# Nanobody edits at a helix-and-strand site on an SCP2 domain protein

The site on this SCP2 domain-containing protein, from a Euryarchaeota archaeon, mixes charged, polar and nonpolar groups across a helix and neighboring strands. A binder has to fit this uneven surface while compensating for the water it strips from the polar groups.

Target sequence: MSKMFTEEWFHSFCEMINGDKRYNSNGKGWLWDVDFVIRGDENSNAIKPGLNVRARLKLRDGRCEGVELVKREMERRDGYVIEGKASTWEGVIEGRMTIINAILKGDLSVTGNMRKLTEYILAANDLVRIARMVK

Starting nanobody: QVQLVESGGGLVRPGGSLRLSCAASGSIFSRLALGWYRQAPGKQRELVARIGFTGVIEYADSVKGRFTISRDNAKNAVYLQMNSLKPEDTAVYYCNAINYLYGGQQYWGQGTQVTVSS

Predicted complex (target, then binder):
């Protein structure tokens, strides 16, 4: 079992995305990288305060083409960034809150085109479901 | 880094069977998604089957029920058992490996010819 938010965890996550028929369908038409930014905090089981993880997933047309852990913030291109505390991300993945509610309440912040993102909420829910199953 | 060598191609009659093998070099085999693609003359290369390092398997609709992909991490090998072969399966078959890390890296073998003909 890989520890959540590690390189190995994201590696498995990307492969599991490709094997998920619901995401393969609901993610069709999506053409932008998504950066998941996880800021370590005192309430996290996975990432402690002072540590940060930024994972750039190359999501394209219902598939994950690759993942890269970015060591430092880079200039944003035509992609999306979703950022929040590790304990918030854990709550979303474990099902204690939905990703859309976390975004609407400001617990997860989004950089990018919100109208486009909301069109793909089913795909986002699929990604959360897949993330919950990563071992 | 990763080198892939296919074997097992050849000429077979319709309805026959072939088993393709792909030997991989390198220490990261167990971290790769492995697959077979094919390309017929004048057509685009297409996915035939893929087997991930987590156990996820995909097949093209045209081969479901006839082809079986498998992997052996101890031997650094991936296999494609092809049964009930049809003339439409005639193509060069390529072994492919994907490392999803570092933004995605793909590796390709040189290909092996499969010809299904009377």
């Amino acid at each position: 079992m890989s520890k959540m938010f590690t390189e190995e965890w994201f590696h498995s996550f990307c492969e599991m995305i490709n094997g998920d028929k619901r995401y393969n369908s609901n993610g069709k038409g999506w053409l932008w990288d998504v950066d998941f930014v996880i800021r370590g905090d005192e309430n996290s089981n996975a990432i402690k305060p002072g540590l940060n993880v930024r994972a750039r997933l190359k999501l394209r047309d219902g598939r994950c083409e690759g993942v890269e852990l970015v060591k430092r913030e880079m200039e944003r291109r035509d992609g999306y960034v979703i950022e929040g505390k590790a304990s918030t991300w854990e709550g979303v993945i474990e099902g204690r809150m939905t990703i859309i509610n976390a975004i609407l309440k400001g617990d997860l912040s989004v950089t990018g085109n919100m109208r486009k993102l909301t069109e793909y909420i089913l795909a986002a829910n699929d990604l959360v479901r897949i993330a919950r199953m990563v071992k | 880094q990763v080198q892939l060598v296919e074997s097992g191609g050849g000429l077979v009659r319709p309805g026959g069977s072939l088993r393709l093998s792909c030997a991989a070099s390198g220490s990261i085999f167990s971290r790769l998604a492995l697959g077979w693609y094919r390309q017929a003359p004048g057509k685009q290369r297409e996915l035939v089957a893929r087997i991930g390092f987590t156990g996820v398997i995909e097949y093209a609709d045209s081969v479901k029920g006839r082809f079986t992909i498998s992997r052996d991490n101890a031997k650094n090998a991936v296999y494609l058992q092809m049964n009930s072969l049809k003339p439409e399966d005639t193509a060069v078959y390529y072994c492919n490996a994907i490392n999803y890390l570092y933004g995605g890296q793909q590796y390709w073998g040189q290909g092996t010819q499969v010809t299904v003909s009377s």

All structures and effects on binding described here are computed rather than measured, and may be mistaken. Residues are numbered sequentially along each chain, not by an antibody scheme.

At the start, the nanobody's CDR2 loop lies against the target helix, while CDR3 spans helix and strand and forms backbone hydrogen bonds with target Val67. Each round edits the current lead, meaning the best design so far. Edited residues always belong to the binder.

## Round 1: histidine in place of Gly52

Gly52 in CDR2 only grazes target Glu15. Histidine here is predicted to be very harmful. No reliable binding pose emerges, possibly because the position has little room for a side chain.

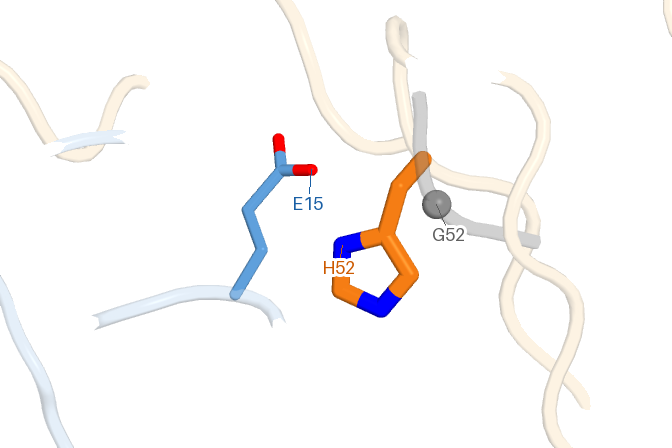
Histidine in place of Gly52 near target Glu15, with the old side chain gray, the new one orange and the target blue. These views use one predicted model apiece and draw its polar contacts as dashes; the text follows the consensus of the predictions, so the two can differ.

## Round 2: arginine in place of Ile98, methionine in place of Leu101

In CDR3, Ile98 has no steady target contact, while Leu101 rests on target Glu7 and His11. The variant is expected to be a much weaker binder. It cannot be placed confidently on the target, and the effects of the two edits cannot be separated.

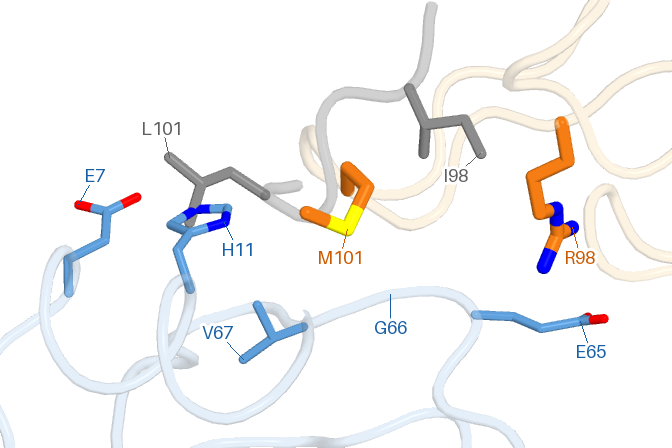
Methionine in place of Leu101 and arginine in place of Ile98, with target Glu7, His11 and Val67.

## Round 3: leucine in place of Tyr100, asparagine in place of Gly103

Tyr100 in CDR3 covers target His11, Cys14, Glu15 and Gly66 and hydrogen-bonds to Asn18 and Val67. The backbone of binder Gly103 bonds to target Lys58 and Val67. Replacing both is computed to be unfavorable. Leucine loses His11 and Asn18, and asparagine loses glycine's backbone bonds. Tyrosine's reach and glycine's flexibility may both matter.

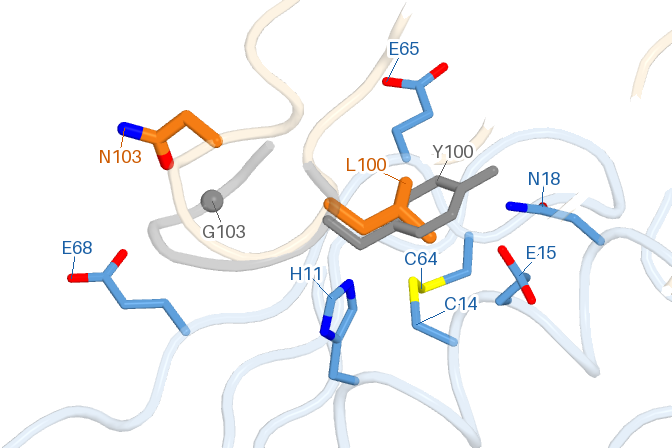
Leucine in place of Tyr100 and asparagine in place of Gly103, with target His11, Cys14, Asn18 and Glu68.

## Round 4: glutamate in place of Arg50, arginine in place of Tyr100, leucine in place of Gly103

Arg50 in CDR2 sits near the like charge of target Arg63, while binder Tyr100 spans helix and strand and Gly103 bonds to the strands. The combination is predicted to be strongly deleterious. With no dependable pose, the loss cannot be traced to a particular contact.

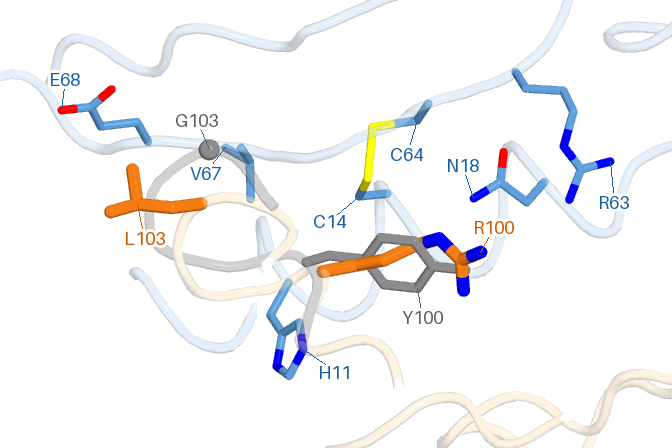
Arginine in place of Tyr100 and leucine in place of Gly103, overlaid on the earlier pose near target His11, Asn18 and Val67.

## Round 5: glutamate in place of Arg50

This edit alone reverses the binder's positive charge beside target Arg63. It is computed to be highly unfavorable. No convincing complex forms, despite the apparent chance of a salt bridge. The site is rich in glutamates, so added negative charge may cost more than a local pairing returns.

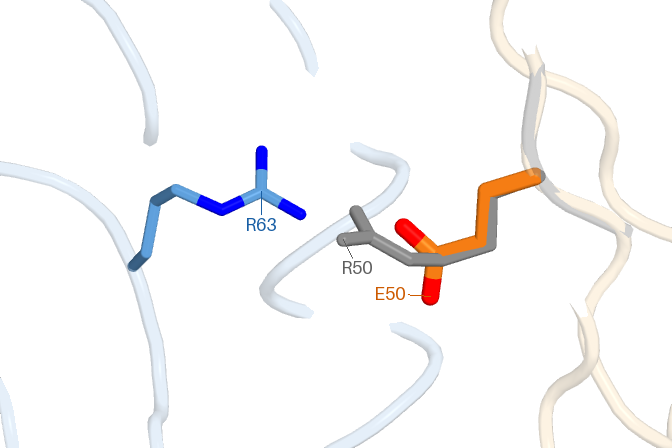
Glutamate in place of Arg50, overlaid on the earlier pose beside target Arg63.

## Round 6: arginine in place of Tyr102

Tyr102 in CDR3 pairs its backbone with that of target Val67. A much weaker binder is expected with arginine. The pose becomes uncertain. Arginine could make the same backbone bond, so the aromatic ring may help shape the loop.

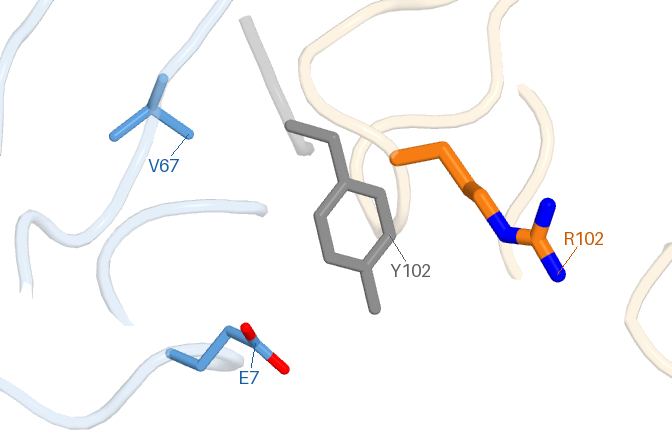
Arginine in place of Tyr102, overlaid on the earlier pose near target Glu7 and Val67.

## Round 7: threonine in place of Val56, glycine in place of Asn99, serine in place of Gly103

Val56 in CDR2 rests against target Gly19. In CDR3, Asn99 brushes target His11, and Gly103 bonds to target Lys58 and Val67. Together the edits are predicted to be very harmful. No clear pose remains. Moving a glycine within CDR3 could alter its shape, though no edit is isolated.

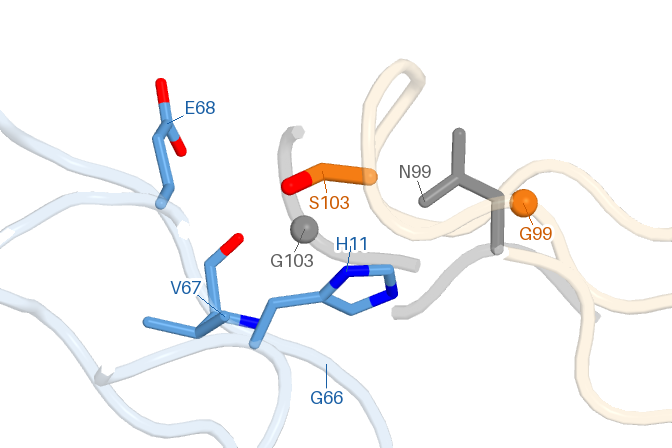
Serine in place of Gly103 and glycine in place of Asn99, overlaid on the earlier pose near target His11 and Val67.

## Round 8: tyrosine in place of Asn99, methionine in place of Leu101

Asn99 scarcely reaches target His11, and Leu101 contacts target Glu7 and His11. This pair is predicted to be beneficial, and both edits enter the current lead. Tyr99 lies against His11, while Met101 keeps leucine's contacts and adds target Phe10, Val67 and Leu69. The ring and the longer, flexible chain probably bury more nonpolar surface, but their separate contributions are unknown.

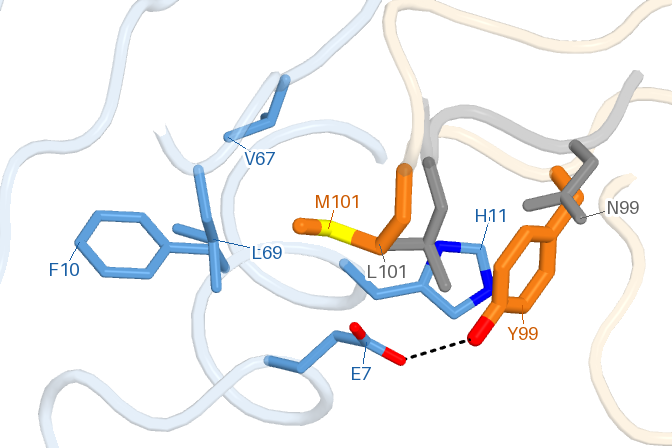
Methionine in place of Leu101 and tyrosine in place of Asn99, with target Phe10, His11, Val67 and Leu69.

## Round 9: alanine in place of Val56

Val56 sits against target Gly19 on the helix. The alanine variant is expected to be a stronger binder and becomes the current lead. Ala56 only skims Gly19, and binder Thr54 loses its contact with target Ser12, so the contacts do not explain the gain.

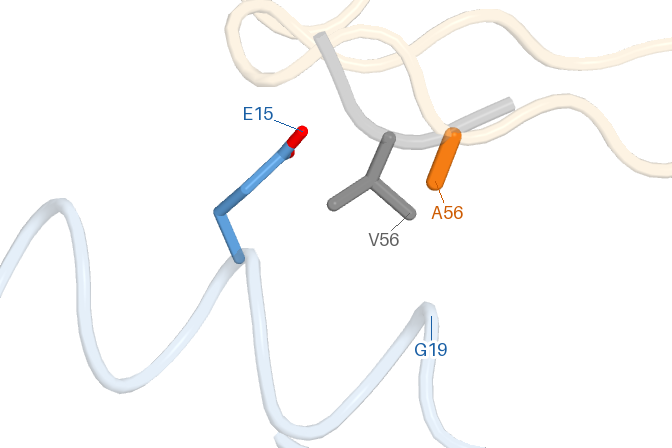
Alanine in place of Val56, with target Glu15 and Gly19.

## Round 10: asparagine in place of Gln106

Gln106 in CDR3 makes no lasting contact with the target. Shortening it is predicted to be neutral, and the current lead stays. Asparagine also remains out of contact, which probably accounts for the result.

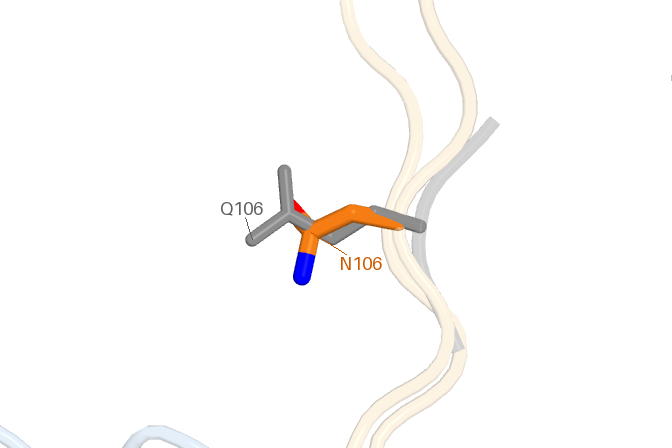
Asparagine in place of Gln106, with no target residue close enough to show.

## Round 11: serine in place of Arg31, tyrosine in place of Thr54, arginine in place of Met101

Arg31 in CDR1 bonds through its backbone to target His11, Thr54 in CDR2 hydrogen-bonds to target Glu15, and Met101 reaches target Phe10, Val67 and Leu69. The set is computed to be strongly unfavorable. It yields no trustworthy pose. A charge facing that nonpolar patch is one plausible cause.

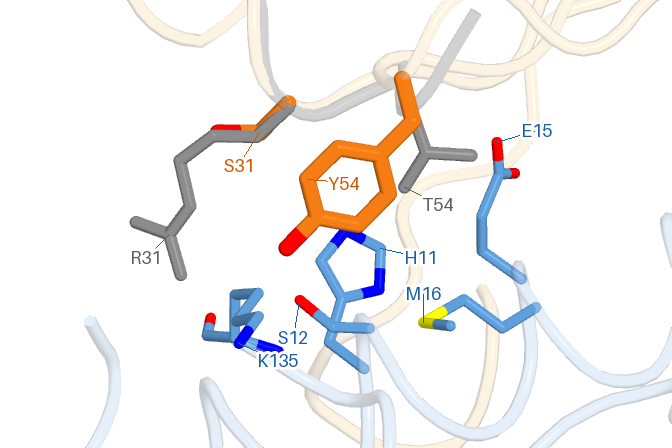
Tyrosine in place of Thr54 and serine in place of Arg31, overlaid on the earlier pose near target His11, Glu15 and Met16.

## Round 12: lysine in place of Arg31, asparagine in place of Tyr99

Arg31 and Tyr99 both contact target His11, and in the current lead Tyr99 also hydrogen-bonds to target Glu7. These edits are predicted to be highly deleterious. Lys31 preserves the backbone bond, but Asn99 hardly meets His11, and binder Met101 loses target Phe10 and Leu69. Tyr99 may therefore help seat Met101, although lysine could share the blame.

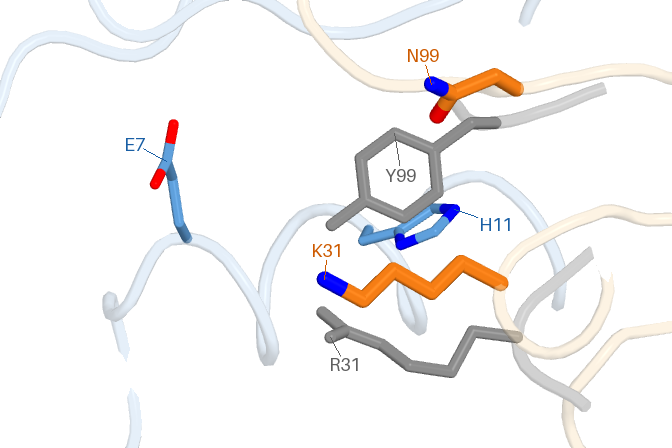
Asparagine in place of Tyr99 and lysine in place of Arg31, with target Glu7 and His11.

## Round 13: arginine in place of Gly52, leucine in place of Tyr99

Gly52 lies just within reach of target Glu15, while Tyr99 engages target Glu7 and His11. The result is expected to be a far weaker binder. Its placement is unresolved. Crowding at position 52, loss of the ring at 99, or both could be responsible.

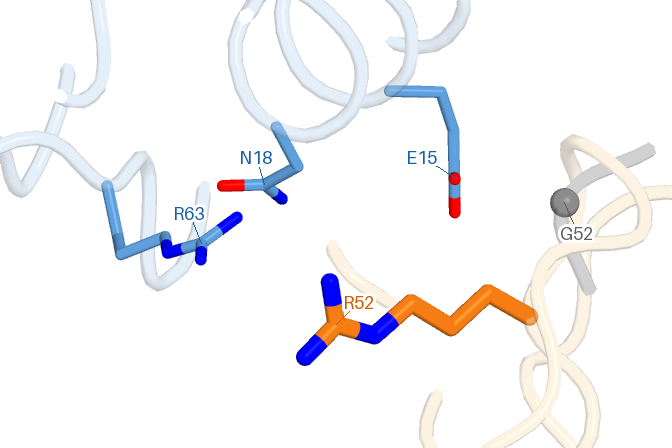
Arginine in place of Gly52, with target Glu15, Asn18 and Arg63.

## Round 14: histidine in place of Phe53, glutamine in place of Tyr99

Phe53 in CDR2 lies across target His11, Ser12 and Glu15, and Tyr99 also leans on His11. Changing both is predicted to be very harmful. His53 hydrogen-bonds to His11 and Glu15 but leaves Ser12, and Gln99 has no steady contact. Binder Arg31 gains a salt bridge to target Glu8, yet the new polar contacts apparently cannot replace the lost packing.

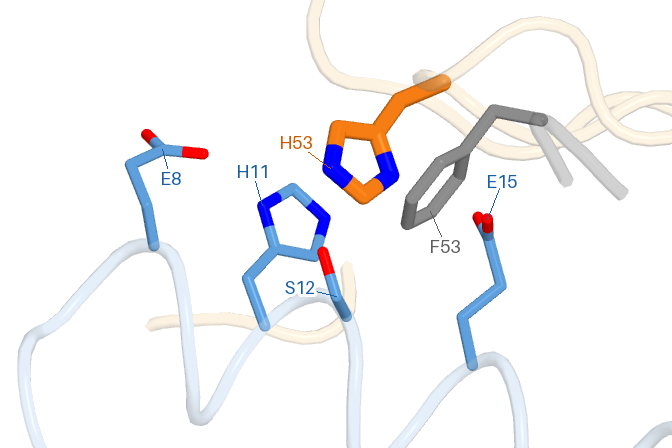
Histidine in place of Phe53, with target Glu8, His11, Ser12 and Glu15.

## Round 15: tyrosine in place of Phe53, leucine in place of Tyr99

Both original rings rest on target His11, with Phe53 extending to target Ser12 and Glu15. The pair of edits is computed to be very unfavorable. Tyr53 trades packing against Ser12 for hydrogen bonds, Leu99 disengages, and binder Glu58 loses its salt bridge to target Arg63. Removal of Tyr99, shared with the preceding rounds, is a likely contributor.

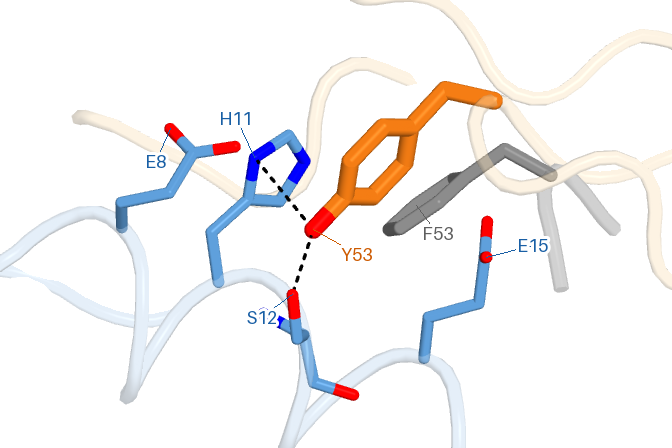
Tyrosine in place of Phe53, with target Glu8, His11, Ser12 and Glu15.

## Round 16: leucine in place of Thr54, leucine in place of Gln105, asparagine in place of Gln106

Thr54 touches and hydrogen-bonds to target Glu15, whereas the two CDR3 glutamines have no stable target contact. The edits are predicted to be helpful, and all three join the current lead. Leu54 gives up the hydrogen bond and spreads over target Ser12, Glu15 and Met16, while Leu105 and Asn106 stay off the target. Broader nonpolar contact is the likeliest reason, though Leu54 is not tested alone.

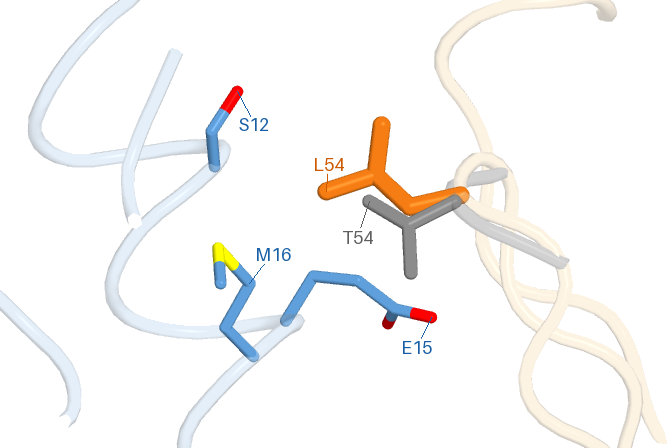
Leucine in place of Thr54, with target Ser12, Glu15 and Met16.

## Round 17: arginine in place of Phe53, asparagine in place of Tyr99

Phe53 covers target His11, Ser12 and Glu15, and Tyr99 adjoins His11. This variant is expected to be a much weaker binder. Arg53 forms salt bridges with target Glu8 and Glu15, but Asn99 only brushes His11, binder Leu54 loses target Met16, and binder Arg50 loses a salt bridge it now makes to Glu15. Exposed charge pairs seem a poor exchange for aromatic packing.

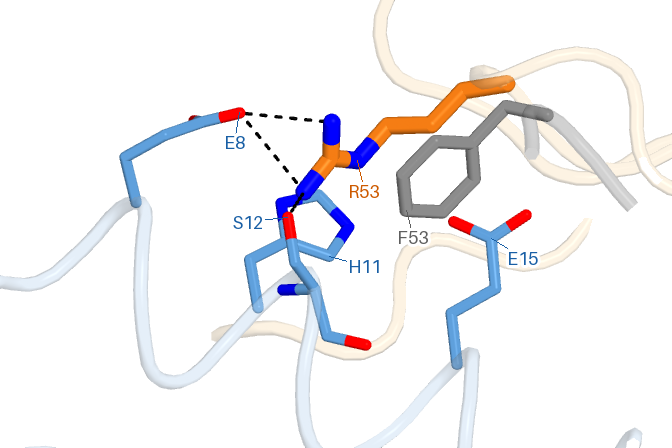
Arginine in place of Phe53, with target Glu8, His11, Ser12 and Glu15.

## Round 18: tyrosine in place of Gly52, tryptophan in place of Glu58, histidine in place of Tyr100

In CDR2, Gly52 grazes target Glu15 and Glu58 pairs with target Arg63, while Tyr100 in CDR3 bridges helix and strand. A strongly deleterious effect is predicted. The pose shifts: Tyr52 reaches target Glu15, Asn18 and Arg63, but Trp58 cannot keep the salt bridge, and His100 loses target His11, Asn18 and Gly66. Added bulk in CDR2 may displace the binder while the smaller ring weakens its anchor.

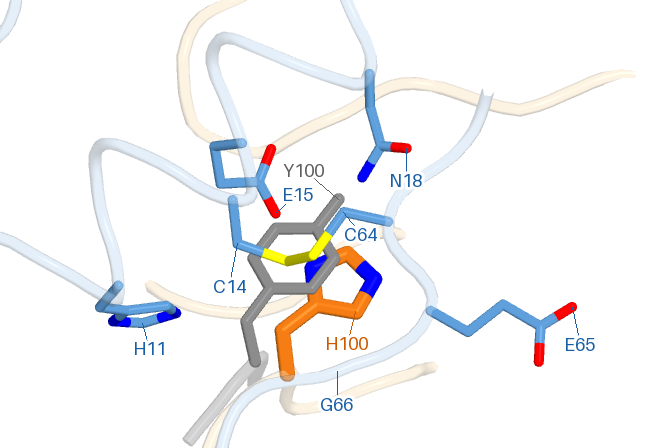
Histidine in place of Tyr100, with target His11, Cys14, Glu15, Asn18 and Gly66.

## The resulting design

The best design overall comes from round 16: QVQLVESGGGLVRPGGSLRLSCAASGSIFSRLALGWYRQAPGKQRELVARIGFLGAIEYADSVKGRFTISRDNAKNAVYLQMNSLKPEDTAVYYCNAIYYMYGGLNYWGQGTQVTVSS

It carries leucine in place of Thr54, alanine in place of Val56, tyrosine in place of Asn99, methionine in place of Leu101, leucine in place of Gln105 and asparagine in place of Gln106. It is expected to be a much stronger binder than the starting nanobody, and its interface is modelled with confidence.

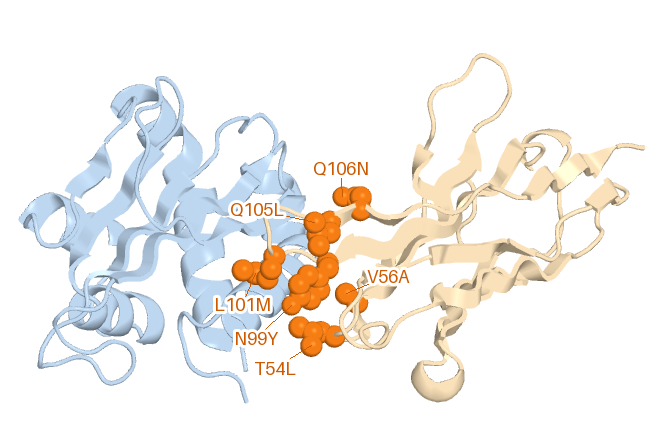
The final complex, with the target pale blue, the binder pale orange and side chains that differ from the start as orange spheres.

## What the predictions favor

The predictions favor aromatic and nonpolar packing on the helix, combined with backbone pairing along the strand. Binder Phe53, Tyr99 and Tyr100 gather around target His11, and Tyr100 also hydrogen-bonds to target Glu15 and Asn18. A flexible nonpolar chain at binder position 101 reaches target Phe10, Val67 and Leu69, and leucine at 54 reaches target Met16. These preferences are inferred from combined edits.

The backbones of binder Tyr100, Tyr102 and Gly103 hold target Val67, and the favored designs keep all three residues. In CDR2, they have glycine at 52, a small side chain at 56, arginine at 50 facing target Glu15, and glutamate at 58 facing target Arg63.

The predictions argue against bulk at position 52, charge reversal at 50, arginine at 102, and combinations that remove Tyr99, Tyr100 or Gly103. Although the site is highly charged, extra salt bridges and hydrogen bonds do not improve predicted binding in the variants that give up aromatic packing.